The target is the RHS repeat protein of Escherichia coli.

Target sequence: SYDSLDRLEQQGGFDGRTQRYHYDLTGKLTQSEDEGLITLWHYDASDRITRRTVNGEPSEQWQYEDHGWLTEISHLSEGHRVAVHYGY

Starting minibinder: MRVEYLADGRWRELSPEVVRRLERDDPGVPLPGVEDGADLRVYIDSDDPLAEATRMHAILRRRGFIPAEDPAAGPYRDPELLRRLLRPRR

Here is the predicted structure of the unmutated complex.
Amino acid sequence: SYDSLDRLEQQGGFDGRTQRYHYDLTGKLTQSEDEGLITLWHYDASDRITRRTVNGEPSEQWQYEDHGWLTEISHLSEGHRVAVHYGY
Amino acid sequence: MRVEYLADGRWRELSPEVVRRLERDDPGVPLPGVEDGADLRVYIDSDDPLAEATRMHAILRRRGFIPAEDPAAGPYRDPELLRRLLRPRR
Repeated sequence: SYDSLDRLEQQGGFDGRTQRYHYDLTGKLTQSEDEGLITLWHYDASDRITRRTVNGEPSEQWQYEDHGWLTEISHLSEGHRVAVHYGY
Repeated sequence: MRVEYLADGRWRELSPEVVRRLERDDPGVPLPGVEDGADLRVYIDSDDPLAEATRMHAILRRRGFIPAEDPAAGPYRDPELLRRLLRPRR
């Protein structure tokens, strides 16, 4: 979708593989496309990444504490979850 | 660093010796549950959480705990985006 897109980059490789990148007005990456694989990046109202999806499926989630510091990145792959938790 | 893994419905803790080897990116460290798809929890205490997240993410990806992705397409490769996502150091 181009409804949030303000900039598009396209990159081709030696094997003819096409990668496309979409950014919003503030320069944040919102979508990437790699040979049909669609990745979406989601942000909160403070412009902090909160989750990534790959072809509509959850892939990463990001959590923040009340002062805005990152407290956890979790990754989901093939039904397995890896969570990296940060203390301050 | 502390690392827990899910086995038989229970969270178990890796020994401190194994954790130290993982922190050094030792390829010979035995990590139970990877081949069986165990969930992991990694607890990090850091004065620079973005730098630590980036380093540990790379180690975990290289070890197969998280899927390989093209980091050139993600926020880890765009310094201006990362600066906007995380406040400067306190």

Every structure and change in binding described here is computed, not measured.

## Variant 1: A7V/H57D

The starting design is the current lead. Its A7, in strand 1, makes no lasting target contact, and H57, in helix 2, grazes target H75. Would A7V/H57D bind less well?

Result: No, it is predicted to bind better and becomes the current lead. Neither new residue holds the target, but the binder resettles and its D70 forms a salt bridge with target R52. Any benefit seems indirect.

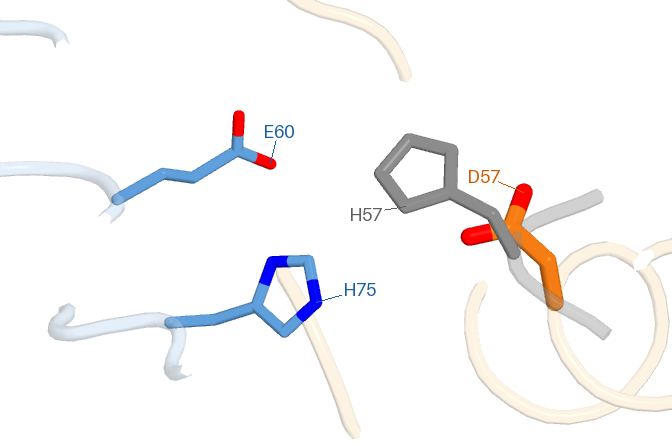
H57D near target E60 and H75, with the old side chain gray, the new one orange and target residues blue. Each close-up shows one of several predicted models, with close polar atoms joined by dashes; the discussion ignores those that don't recur across predictions.

## Variant 2: A38S/L85T

Binder loop residue A38 brushes target H80. L85, in helix 3, lies against target W62, Y64 and L70, sharing a backbone hydrogen bond with the last. True or false: A38S/L85T binds about as well as the current lead?

Result: False; predicted binding is worse. S38 skims target V82, and T85 trades its partners for target R48. The binder's strand 3 also slips along its partner strand in the target, which may explain the loss.

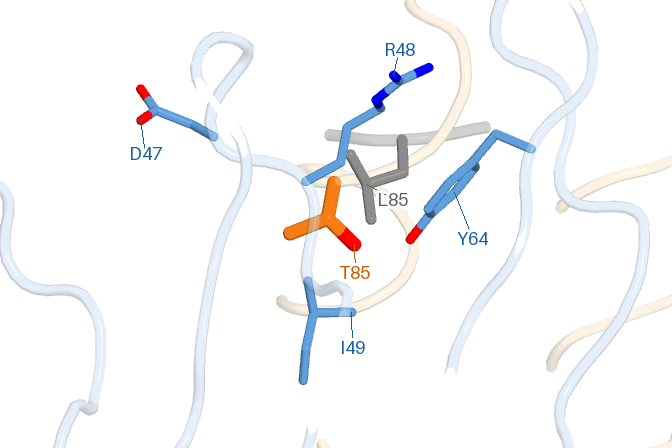
L85T by target R48 and Y64, the old binder overlaid on the new pose.

## Variant 3: I44S/R90Y

I44, in binder strand 3, rests on target V84 and Y86 and pairs its backbone with target H85 and G87. The terminal R90 hydrogen-bonds to the backbone of target Y88. How does I44S/R90Y change binding?

Result: It sharply erodes predicted binding. S44 keeps the G87 bond and meets target Y88, Y90 comes free, and the strand pairing slips. Serine is probably too small and polar for this hydrophobic surface, though R90Y may contribute.

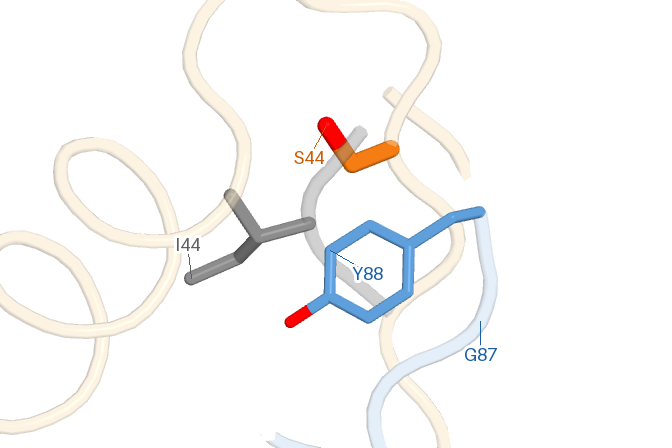
I44S by target G87 and Y88, the old binder overlaid on the new pose.

## Variant 4: V42I/L86F

V42, in binder strand 3, pairs with the backbone of target A83 and H85 and covers target V84. Loop residue L86 sits against target L70 and Y86. Is V42I/L86F better, worse or equivalent?

Result: A better binder, as modelled, and now the current lead. Both residues keep their partners. Larger hydrophobic side chains plausibly fill the same spaces more fully, but their shares cannot be separated.

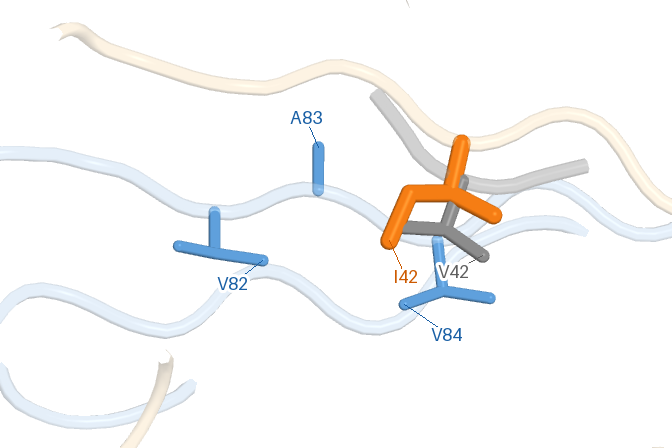
V42I beside target V82, A83 and V84.

## Variant 5: P75Y/F86W

In the binder's loops, P75 leans on target W41, and F86 on target L70 and Y86. Might P75Y/F86W make a weaker binder?

Result: Yes, a far weaker one is predicted. The binder docks differently, with Y75 just reaching target Y21 and W86 against target W62, L70 and I73. One or both rings may be too bulky for the earlier arrangement.

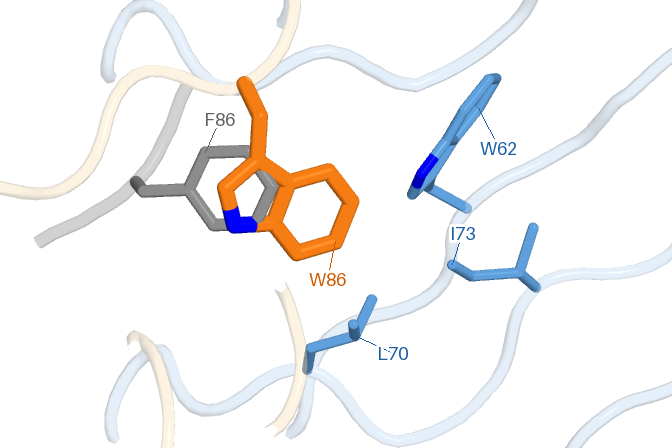
F86W among target W62, L70 and I73, the old binder overlaid on the new pose.

## Variant 6: L40H/L85H

Binder L40, in strand 3, pairs with the backbone of target R81 and A83 and covers target V82. L85 touches target Y64 and bonds to the L70 backbone. Would L40H/L85H bind less well?

Result: No, it is expected to bind about as well, and the current lead stays. H40 preserves the leucine's contacts, while H85 moves to target K28 and Y43 as the binder shifts. Neither leucine appears indispensable.

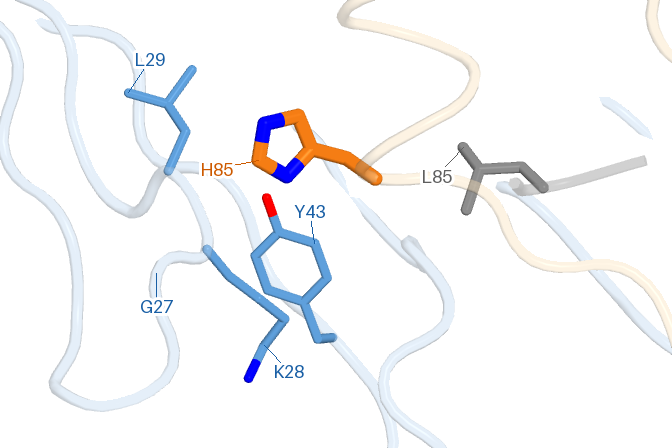
L85H by target K28 and Y43, the old binder overlaid on the new pose.

## Variant 7: D39R/P75F

Binder loop residue D39 lies along target R81 and hydrogen-bonds to its backbone, and P75 meets target W41. True or false: D39R/P75F leaves binding about equal?

Result: False; computed binding is worse. R39 bonds to the backbone of target G79 instead, and F75 loses touch with the target. A positive charge beside target R81 may be unwelcome, and again a large ring fails to take over proline's contact.

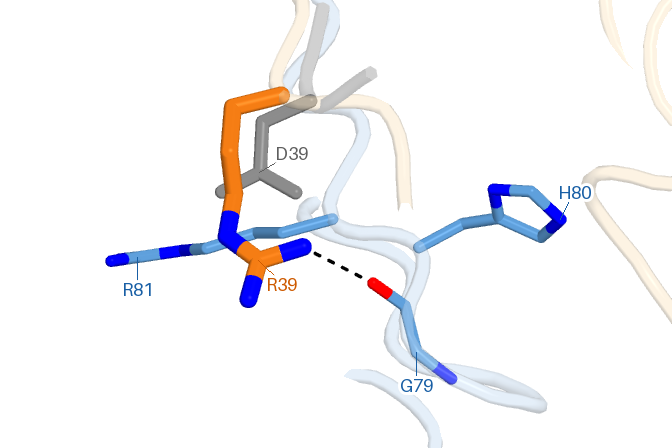
D39R beside target G79, H80 and R81.

## Variant 8: L40N/F86K

Binder L40 joins the strand pairing over target V82, and F86 contacts target L70 and Y86. What does L40N/F86K do to binding?

Result: It lowers predicted binding. N40 retains its contacts, but K86 only grazes target Y88, and the binder's R87 leaves target W69. Since position 40 has tolerated histidine, putting a charge on the hydrophobic patch at 86 is the likelier cause.

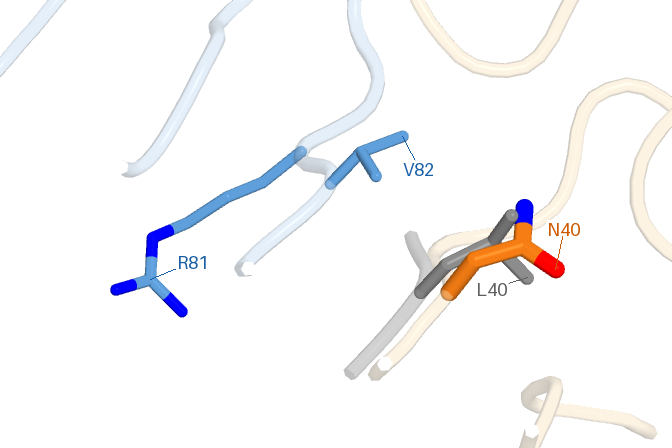
L40N beside target R81 and V82.

## Variant 9: D39E/R61Y

Binder D39 bonds to the backbone of target R81, and R61, in helix 2, forms a salt bridge with target E60. Is D39E/R61Y better, worse or equivalent?

Result: Worse, in the prediction. E39 gains a salt bridge with target R81 but gives up the backbone bond, and Y61 makes no lasting contact. The new charge pair apparently cannot repay these losses.

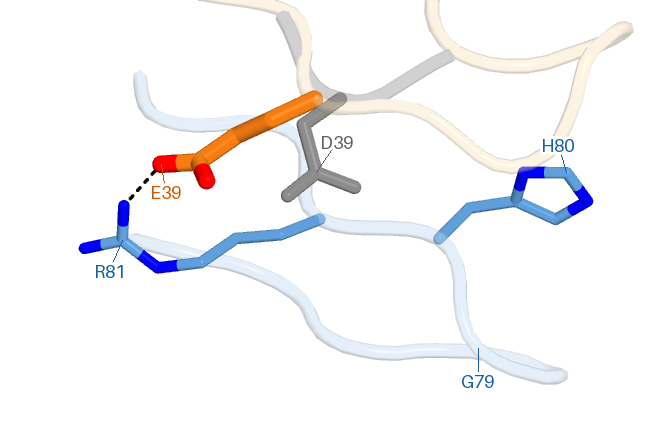
D39E beside target G79, H80 and R81.

## Variant 10: I66S/F86I

Binder loop residue I66 nestles against target H75 and V82, and F86 against target L70 and Y86. Could I66S/F86I weaken the binder?

Result: Yes, predicted binding falls steeply. S66 hardly reaches target H75, and I86 moves to target Y88 as the binder shifts. Shrinking two hydrophobic anchors probably leaves both patches poorly covered.

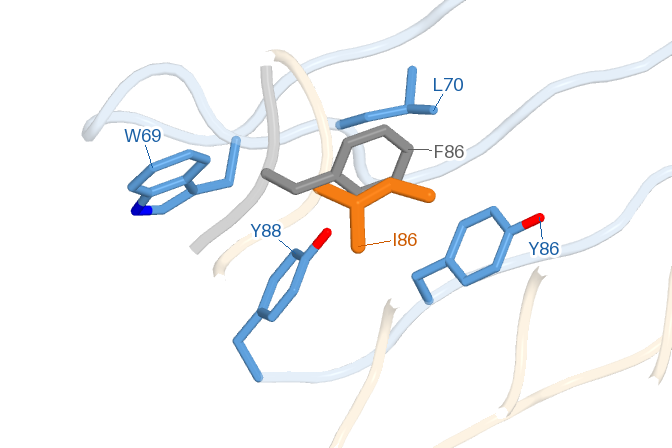
F86I near target L70, Y86 and Y88.

## Variant 11: I42W/P67A/R77Y/L85Y

Binder I42 covers target V84, and L85 meets target Y64 and L70. In the loop, P67 touches target S77 and R77 is free. Would I42W/P67A/R77Y/L85Y bind less well?

Result: Yes, it is modelled to bind much less well. W42 keeps its partners, A67 eases off target S77, Y77 brushes target W41 and W62, and Y85 adds target R48. These contacts do not explain so large a drop.

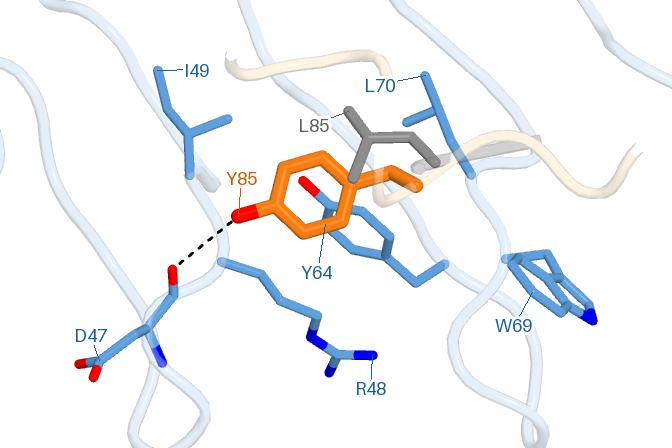
L85Y among target R48, Y64 and L70.

## Variant 12: G74V/P88Y

In the binder's loops, G74 skims target L29 and W41, and P88 rests on target W69. True or false: G74V/P88Y binds about as well as the current lead?

Result: False; the prediction is far worse, with no reliable placement of the binder. Glycine allows tight turns and proline fixes the backbone, so either replacement might disturb a loop's shape.

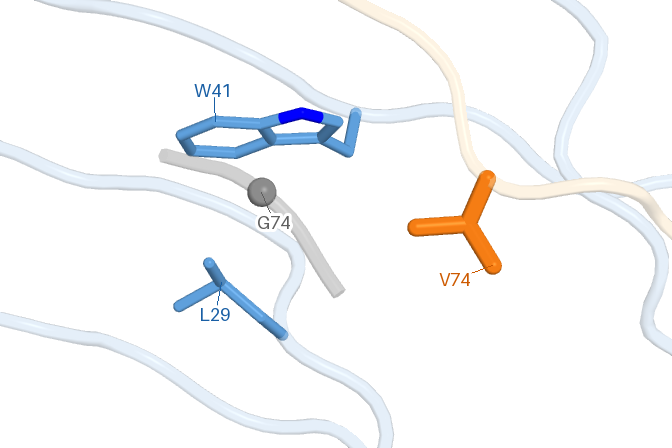
G74V near target L29 and W41, the variant overlaid on the earlier design's pose.

## Variant 13: L40P/R41E/Y76K/F86V

In binder strand 3, L40 pairs with target R81 and A83, and R41 sits near the like charge of target R81. Y76 has no lasting contact, and F86 covers target L70 and Y86. How does L40P/R41E/Y76K/F86V affect binding?

Result: Predicted binding drops greatly, and the docking becomes uncertain. Unlike histidine and asparagine, proline at 40 lacks the backbone NH needed for strand pairing. That is a plausible cause, as is the loss of F86.

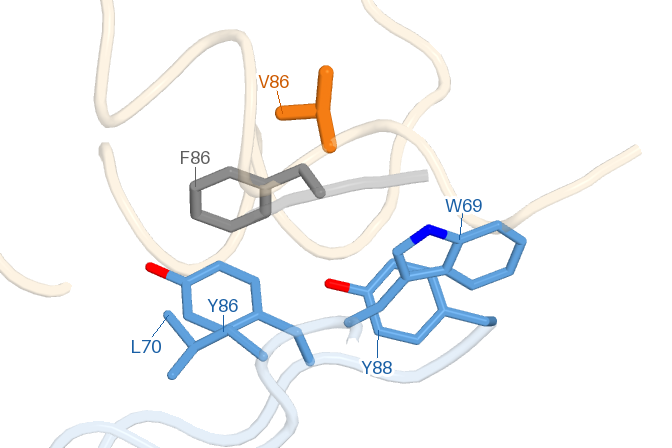
F86V near target L70 and Y86, the variant overlaid on the earlier design's pose.

## Variant 14: A38V/D45E/D70S/P88V

Among binder loop residues, A38 grazes target H80, D45 touches target G87, D70 currently has no stable partner, and P88 lies on target W69. Is A38V/D45E/D70S/P88V better, worse or equivalent?

Result: A worse binder is predicted. V38 and E45 keep their partners, and S70 brushes target L37. Both V88 and the binder's R87 let go of target W69, suggesting that proline helps seat the tail.

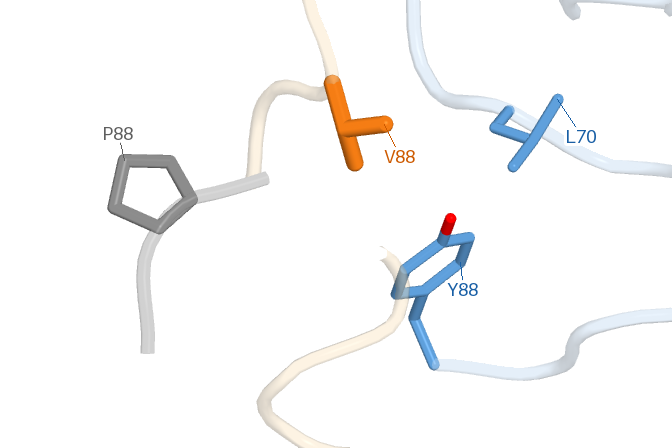
P88V near target L70 and Y88, the old binder overlaid on the new pose.

## Variant 15: R10E/G37K/Y43F/A72Y

Binder R10, in strand 2, and loop residue A72 make no lasting contact. Loop residue G37 skims target H80, and Y43, in strand 3, lies on target H85. Might R10E/G37K/Y43F/A72Y give a weaker binder?

Result: No, it is predicted to be stronger and becomes the current lead. K37 forms a salt bridge with target E78 and leans on target H80. Y72 lies against target Q19 and Y21, hydrogen-bonding to Q19. E10 stays free, and F43 keeps its partner. The added reach at 37 and 72 is the likely benefit, though neither is tested alone.

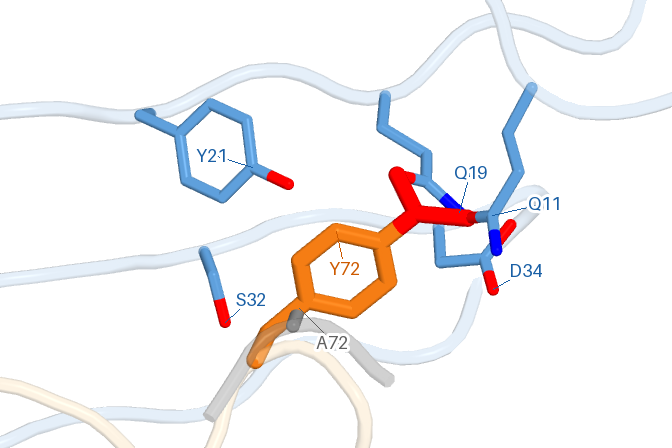
A72Y beside target Q19 and Y21.

## Variant 16: K37L/A53V

Binder K37 engages target E78 and H80, and A53, in helix 2, touches target Y86. Would K37L/A53V bind less well?

Result: Yes, less well, as computed. L37 keeps target H80 but loses the salt bridge, V53 adds target Y88, and the strand pairing slips. The missing charge or crowding by valine could be responsible.

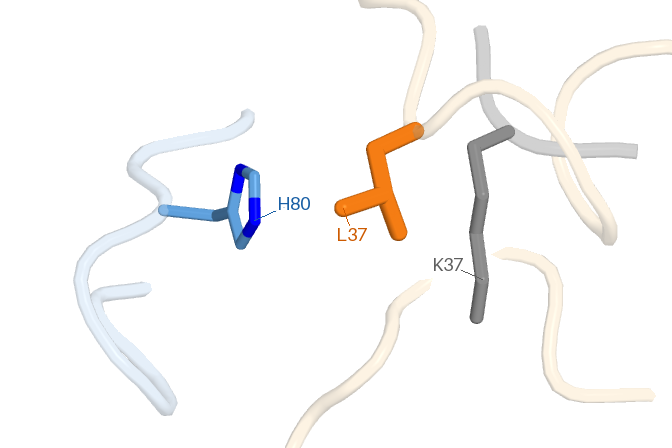
K37L beside target H80, the old binder overlaid on the new pose.

## Variant 17: A38E/D39N/L85M/F86R

Binder A38 brushes target H80, R81 and V82, and D39 hydrogen-bonds to target H80 and the R81 backbone. L85 bonds to the backbone of target L70, and F86 covers target L70 and Y86. True or false: A38E/D39N/L85M/F86R binds about equally well?

Result: False; expected binding is far worse. E38 pairs with the backbone of target R81, but N39 loses its hydrogen bonds. M85 moves to target L29, W41 and Y43, and R86 only skims the region around target G27. Dislodging both anchors, at 39 and 86, probably outweighs the new contacts.

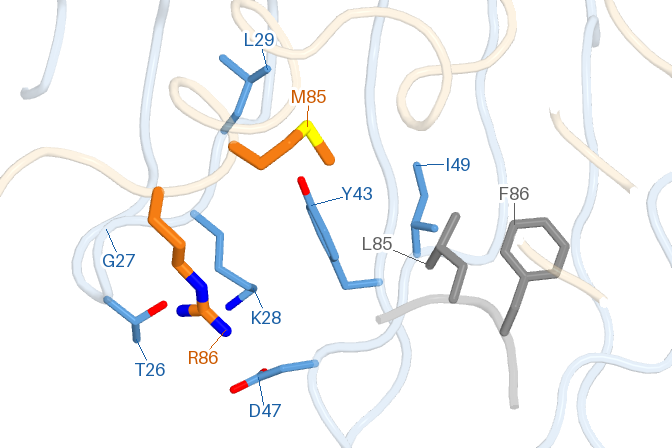
L85M/F86R near target G27, L29 and Y43, the old binder overlaid on the new pose.

## Variant 18: I66L/R87Q

Binder I66 touches target H75 and V82. Loop residue R87 lies against target W69 and Y88 and bonds to the Y88 backbone. What does I66L/R87Q do to binding?

Result: It reduces predicted binding. L66 keeps both partners, whereas Q87 detaches and the binder shifts. Arginine's long, charged side chain suits aromatic rings, so its removal is the more likely cause.

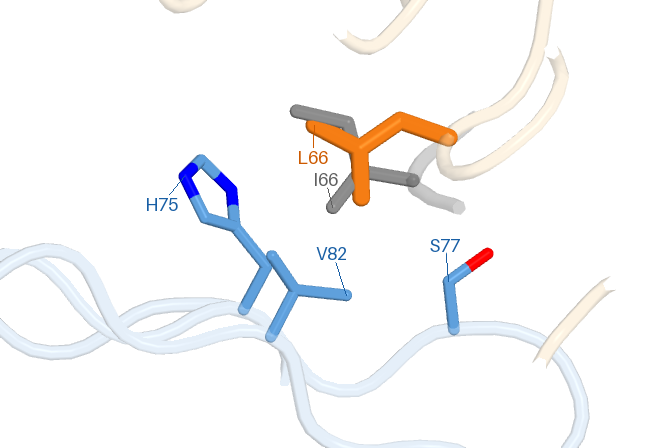
I66L near target H75, S77 and V82, the old binder overlaid on the new pose.

## Variant 19: D39T/F86A

Binder D39 holds target H80 and R81, and F86 covers target L70 and Y86. Is D39T/F86A better, worse or equivalent?

Result: Much worse, in the prediction. T39 slides along to target A83, and A86 makes no lasting contact. Alanine presumably leaves the hydrophobic patch bare while the strand loses its alignment.

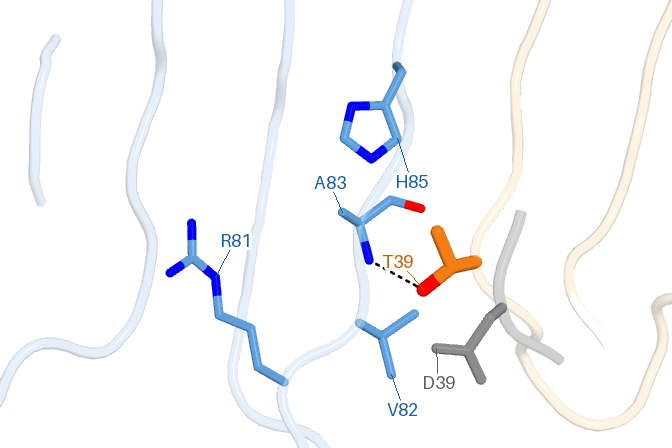
D39T near target R81 and A83, the old binder overlaid on the new pose.

## What the target wants

The best design is variant 15, carrying A7V/R10E/G37K/V42I/Y43F/H57D/A72Y/L86F. It has a confidently modelled interface and is predicted to bind far better than the starting design.

Final sequence: MRVEYLVDGEWRELSPEVVRRLERDDPGVPLPGVEDKADLRIFIDSDDPLAEATRMDAILRRRGFIPAEDPYAGPYRDPELLRRLFRPRR

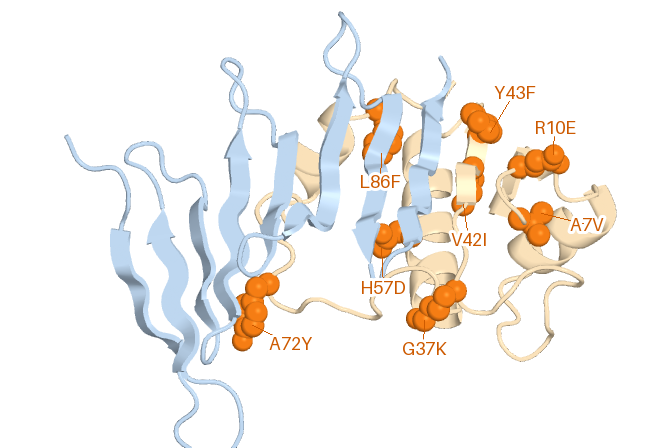
The final complex, target pale blue and binder pale orange, with side chains that differ from the start as orange spheres.

The predictions favor a binder strand that pairs with target residues R81 to G87 through binder positions 40, 42 and 44. Isoleucines at 42 and 44 cover target V84 and Y86, while 40 tolerates histidine. Just before the strand, K37 complements target E78, and the short, acidic D39 bonds to target H80 and R81.

Around that strand, they favor a hydrophobic residue at 66 against target H75 and V82, tyrosine at 72 by target Q19 and Y21, and compact proline at 75 on target W41. In the tail, phenylalanine at 86 suits target L70 and Y86, with R87 and P88 against target W69.

They disfavor proline in the pairing strand, serine at 44 or 66, large rings at 75, and any tested departure from D39 or F86. Because replacements always come in groups, each preference is an inference from the contacts and from patterns across variants.